Reshaping a nanobody against an Amphi-Trp domain-containing protein

The surface this nanobody covers on its target, an Amphi-Trp domain-containing protein, comprises one face of a helix, a neighboring strand and the acidic loop between them. Every structure and binding outcome here is a prediction, with no experimental measurement behind it.

Target sequence: MVQRTTSAETLDRDAVAARLEGIAASLRSDDEFTVRVENKDITLRPTDSITFEVDVVEKQAVFRGDRETIKLELDWRPE

Starting nanobody: QVQLVESGGGLVQAGGSLRLSCAASGRTSSILAMGWFRQAPGKEREFVAAISWVSGSTYYADSVKGRFTISRDNAKNTVYLQMNSLKPEDTAVYYCAAITTALADYTSEEGYNYWGQGTQVTVSS

A model of the two together, with the target as the first chain:
């Protein structure tokens, strides 16, 4: 069974940076932390080792314009 | 598990200054940001200012920019709100609040997990 909670926002650079800083601080401070996605608060318990995947996607489109994406994925197997 | 205690409220003449303090205790290592909100009689609670505990970046409501300054003292787990050039419209109960949830919006009250009891600020004309 797969449970998925997603959200999407358009934010300025400073707001995006604030979001990422919060995740980074949470990873350092406790063995569990809570994230807000949409209207839900979800508690996560990362293990000591975390798989960290980074994808950079560059799309070129003649009529739609170029697009650049960075994808970040953190996953672990809960204990 | 975070307790917040405000102090420094009071009565002041228009054009005057006040400094509010908010001391955090308990599980303070999980704090990502702290901020101030205010609620005037008959109005909804509104954002005033916030500071990131990660970067020190500050955020202000338009109505207070240039007059209020938020700052922190890491050693004391304390956030301050220096309020200058006070106006009668600044009269409100001021609440200290803290974010411990990642990805929360620092300028929206829904992002804040812990709240103080509030301190009254009254600005007379």

Numbering runs sequentially along each chain, without an antibody numbering scheme. All substitutions are in the nanobody, whose binding loops are CDR1, CDR2 and CDR3. Each mutant is built on and compared with the reference, the best design so far.

1. Problem: What does T100H/D105E do in CDR3? Solution: Predicted affinity decreases. In the reference, Thr100 only grazes target Thr34, and Asp105 grazes target Arg19. The mutant has no reliable pose, and such faint contacts do not explain why.

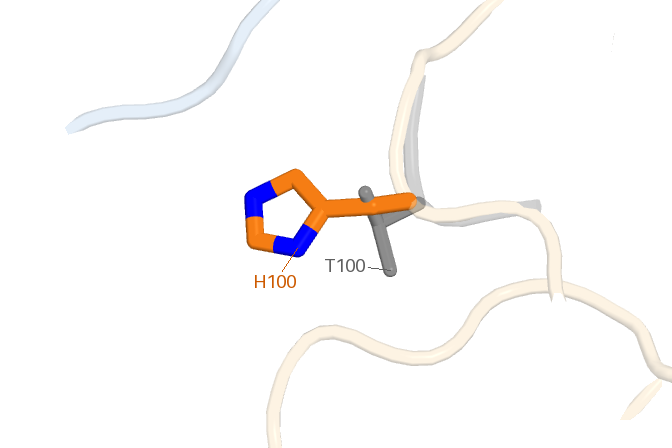
T100H, with the old side chain in gray and the new in orange; target residues, blue in these close-ups, are too distant to appear here. Dashes in these pictures mark polar contacts in a single prediction; some don't hold up in repeat predictions, and the text doesn't count them.

2. Problem: How does G111W fare in the same loop? Solution: The calculation disfavors it. Gly111 lies at the edge of target Arg36, and with tryptophan the model finds no convincing complex. The bulky ring may not fit, or the loop may miss glycine's flexibility.

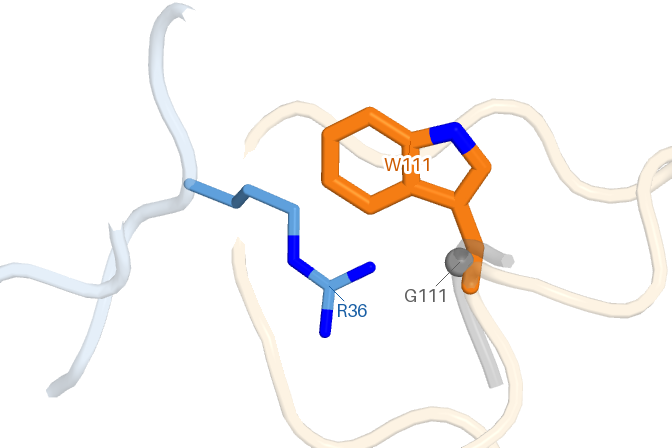
G111W beside target Arg36.

3. Problem: What follows from the CDR3 charge reversal E110R? Solution: Computed binding is essentially unchanged, and the reference stays. Glutamate and arginine both hydrogen-bond to target Arg36 through their backbone, which probably explains why the charge matters so little.

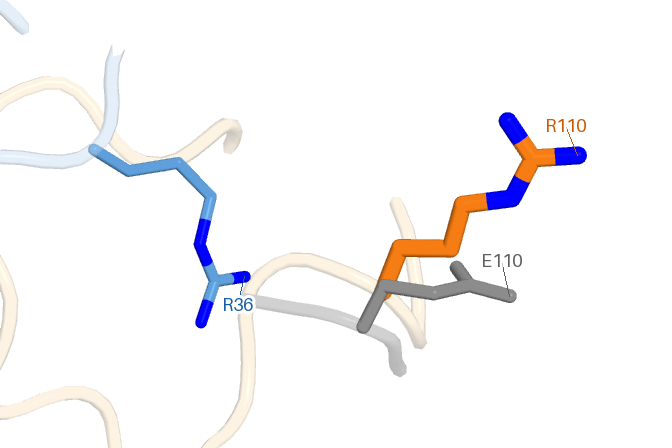
E110R with target Arg36.

4. Problem: What about G111R? Solution: This mutant is less likely to bind, by the model. Glycine's light touch on target Arg36 gives way to an uncertain pose. Charge repulsion is possible, but size would account for both arginine and tryptophan.

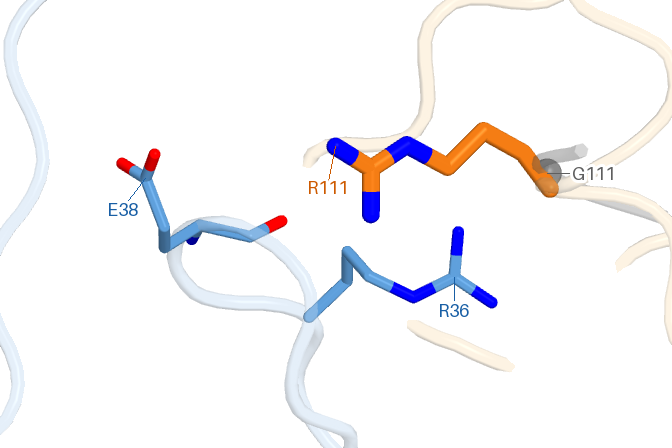
G111R laid onto the reference pose, with target Arg36 and Glu38.

5. Problem: What happens with L103K/G111W in CDR3? Solution: Computed binding goes down. Leu103 normally rests against target Arg19 and Ile23, with a backbone hydrogen bond to Arg19, but the mutant cannot be placed reliably. Lysine seems ill suited to that partly greasy, partly positive patch, though G111W is already disfavored alone.

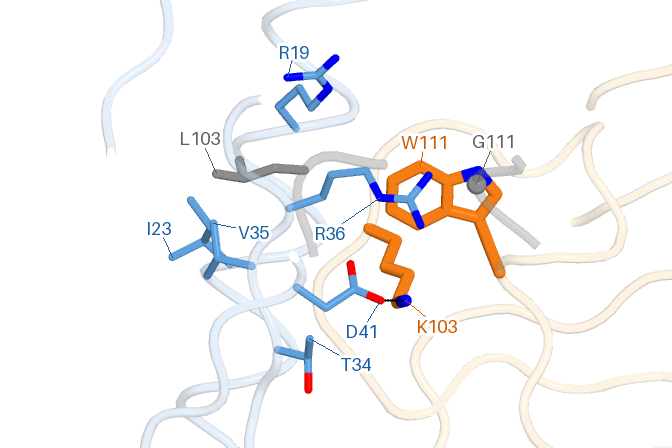
L103K/G111W with target Arg19, Ile23, Val35 and Arg36.

6. Problem: Where does Y106R in CDR3 lead? Solution: Predicted affinity falls. Tyr106 lies against Ala18 on the target helix, whereas arginine yields no dependable pose. An aromatic ring plausibly covers that small nonpolar side chain better than a flexible, charged group does.

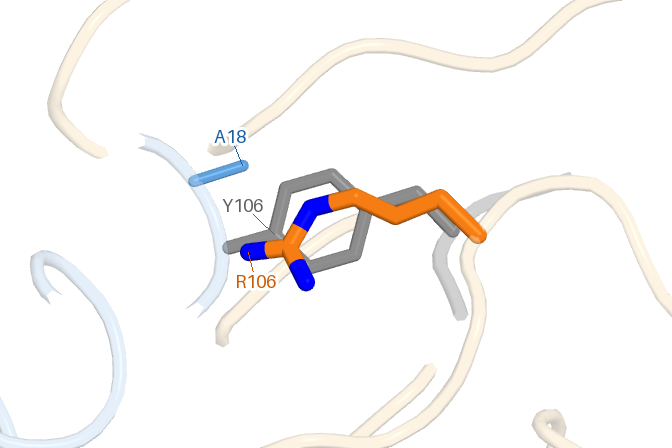
Y106R near target Ala18.

7. Problem: How does S52R/E110Q, spanning CDR2 and CDR3, compare? Solution: It is disfavored by the calculation. Ser52 skims target Glu21 and the Glu110 backbone bonds to target Arg36, but the mutant's placement is uncertain. Since position 110 tolerates arginine, suspicion falls on crowding at 52, although neither substitution is tested alone.

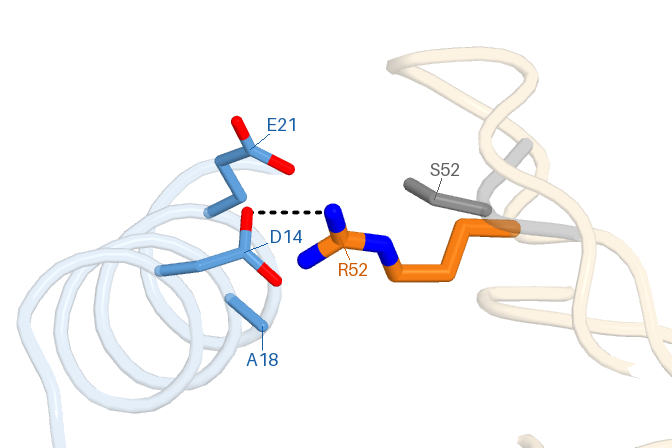
S52R with target Asp14, Ala18 and Glu21.

8. Problem: What is the effect of A104T/G111N in CDR3? Solution: Predicted affinity increases, and this mutant becomes the reference. Ala104 and Gly111 had only marginal contacts. Now Thr104 leans on target Arg36 and hydrogen-bonds through its backbone to target Arg19, while Asn111 hydrogen-bonds to Arg36. Nearby, Leu103 gains target Val35 but loses its bond to Arg19, Ala102 leaves target Ile23, and Tyr106 loosens from target Ala18. Compact polar groups seem to suit the exposed arginine, though the credit belongs to the pair.

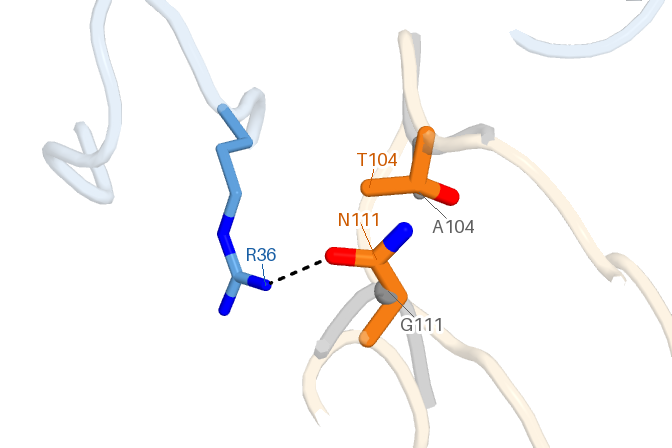
A104T/G111N with target Arg36.

9. Problem: What does V54R do in CDR2? Solution: Computed binding drops. Val54 sits against target Glu21, while arginine instead contacts target Ala25 and approaches target Arg28, where like charges probably repel. The nanobody's Leu32 also shifts from target Gly22 to Ala25, and Ala102 regains target Ile23.

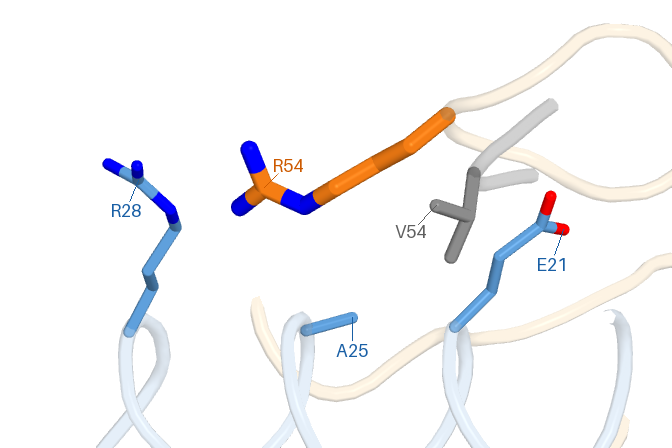
V54R among target Glu21, Ala25 and Arg28.

10. Problem: How does the model treat S55Q/T104E, in CDR2 and CDR3? Solution: It finds the mutant far less likely to bind. Ser55 hydrogen-bonds to target Glu21 in the reference, and Thr104 engages target Arg19 and Arg36. An acid near those arginines looks attractive, yet no credible pose emerges. Either longer side chain could be responsible.

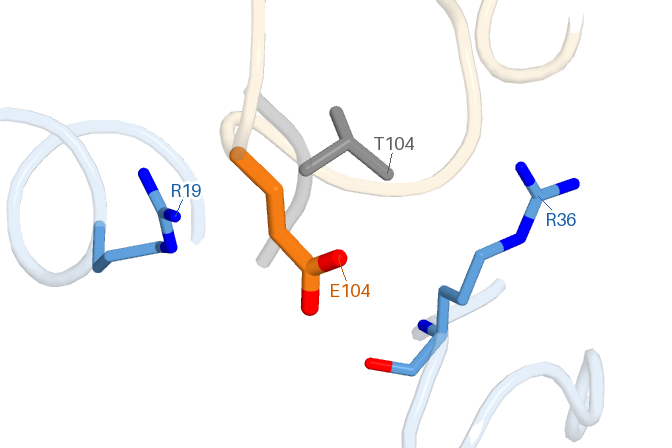
T104E laid onto the reference pose, with target Arg19 and Arg36.

11. Problem: What comes of T101I in CDR3? Solution: The calculation favors it, so it joins A104T/G111N in the reference. Isoleucine lies along the same target strand residues as threonine: Thr34, Val35 and Arg36. It keeps the branch next to the backbone, which suits an extended chain, and its greater nonpolar surface probably improves the packing.

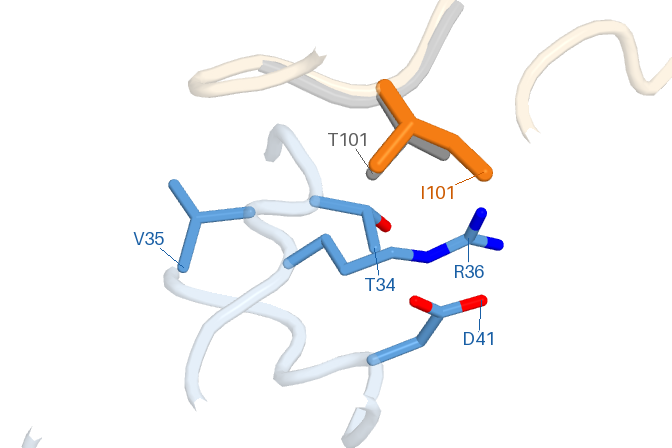
T101I with target Thr34, Val35, Arg36 and Asp41.

12. Problem: What about T104D/D105Q in CDR3? Solution: Predicted affinity decreases sharply. Thr104's contacts with target Arg19 and Arg36, and Asp105's brush with Arg19, give way to an unresolved pose. Both mutants with an acid at 104 fare very poorly, which suggests a mismatch there, but each carries another substitution.

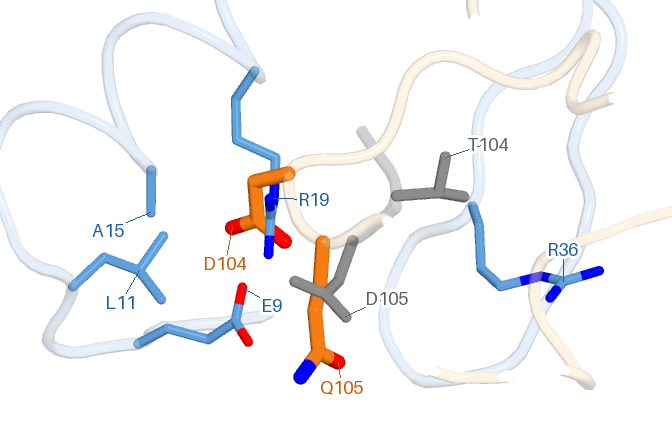
T104D/D105Q laid onto the reference pose, with target residues including Arg19 and Arg36.

13. Problem: How does S55T/I101L compare? Solution: Computed binding goes down. Ser55 by now scarcely reaches target Glu21; threonine presses against it, while neighboring Val54 moves from Glu21 to target Ala25. Leu101 keeps target Thr34 and Arg36 but trades Val35 for Asp41. Leucine branches farther out and may fit the strand less well, although the two effects cannot be separated.

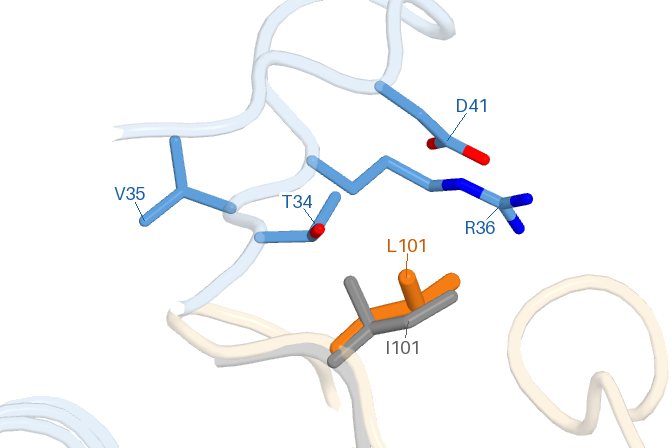
I101L with target Thr34, Val35, Arg36 and Asp41.

14. Problem: What does L32D do in CDR1? Solution: The calculation strongly disfavors it. Leu32 covers target Gly22, where the lack of a side chain exposes the helix. Aspartate gives no trustworthy pose, plausibly because it replaces nonpolar packing with a charge that is costly to bury.

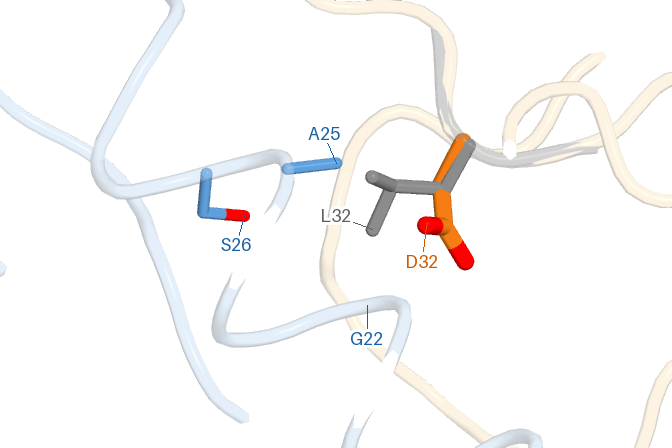
L32D laid onto the reference pose, with target Gly22, Ala25 and Ser26.

15. Problem: What follows from S55K/Y106N? Solution: The mutant is less likely to bind, by the model. Lysine, like serine, only grazes target Glu21, forming no salt bridge. Asn106 lacks even tyrosine's slight remaining contact with target Ala18. Ala102 also loses target Val35, and Thr104 its bond to target Arg19, suggesting that the pair unsettles CDR3.

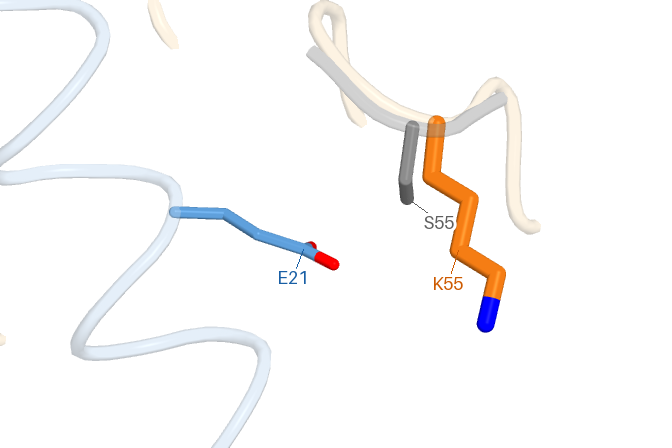
S55K near target Glu21.

16. Problem: How does A102N fare in CDR3? Solution: Predicted affinity rises, and the substitution is kept. Ala102 touches target Val35 and pairs backbone to backbone with target Thr34 and Arg36. Asparagine preserves all this and reaches the target helix, nestling against Gly22 and Ile23 and hydrogen-bonding to Ser26 and the Ile23 backbone. Its amide appears to tie helix and strand contacts together. Elsewhere, the nanobody's Ser29 gains a hydrogen bond to target Asp30, and Val54 adds target Ala25.

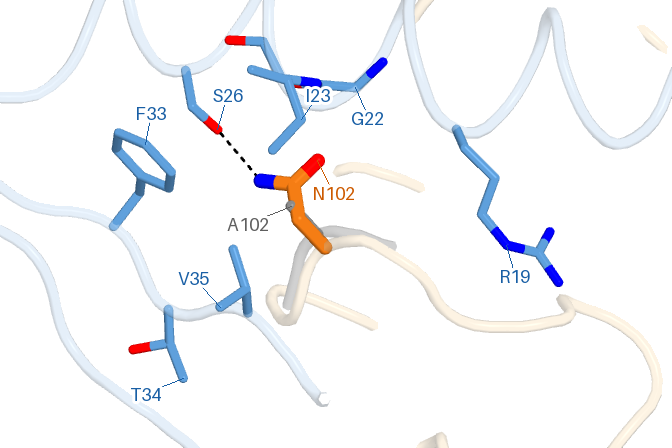
A102N with target Gly22, Ile23, Ser26, Thr34 and Val35.

The best design overall carries T101I/A102N/A104T/G111N. It is far more likely to bind than the starting nanobody, by the model, and its interface is predicted with confidence.

Final nanobody: QVQLVESGGGLVQAGGSLRLSCAASGRTSSILAMGWFRQAPGKEREFVAAISWVSGSTYYADSVKGRFTISRDNAKNTVYLQMNSLKPEDTAVYYCAAITINLTDYTSEENYNYWGQGTQVTVSS

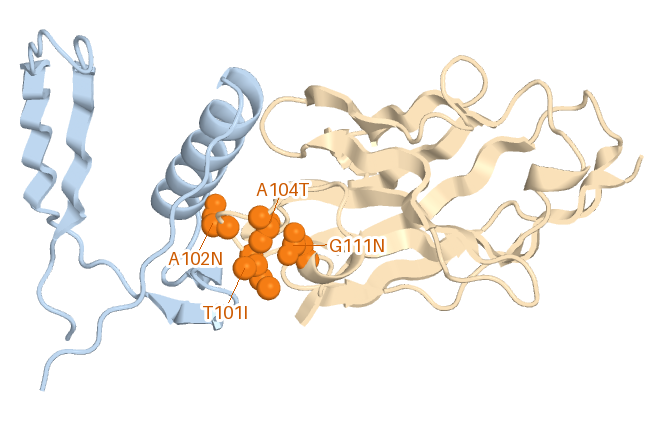
The final complex, with the target pale blue, the nanobody pale orange and the substituted side chains as orange spheres.

What does this target want? The predictions favor a CDR3 that runs along the target strand from Thr34 to Arg36 while reaching across to the helix. That means a branched, nonpolar isoleucine at nanobody position 101, a hydrogen-bonding asparagine at 102, and leucine retained at 103 against target Arg19, Ile23 and Val35. Compact, neutral Thr104 and Asn111 are favored together around target Arg36, while position 110 contributes through its backbone.

Around this core, the predictions favor nonpolar Leu32 and Val54 over the target helix, and keeping Tyr106. The nanobody's Arg27 forms a salt bridge to the acidic target loop, with Asp30 at the start and Glu32 at the end. The substitutions to avoid, by the calculation, are aspartate at 32, arginine at 54 or 106, and bulky side chains at 111. Acids at 104 are also suspect, on evidence from paired substitutions alone.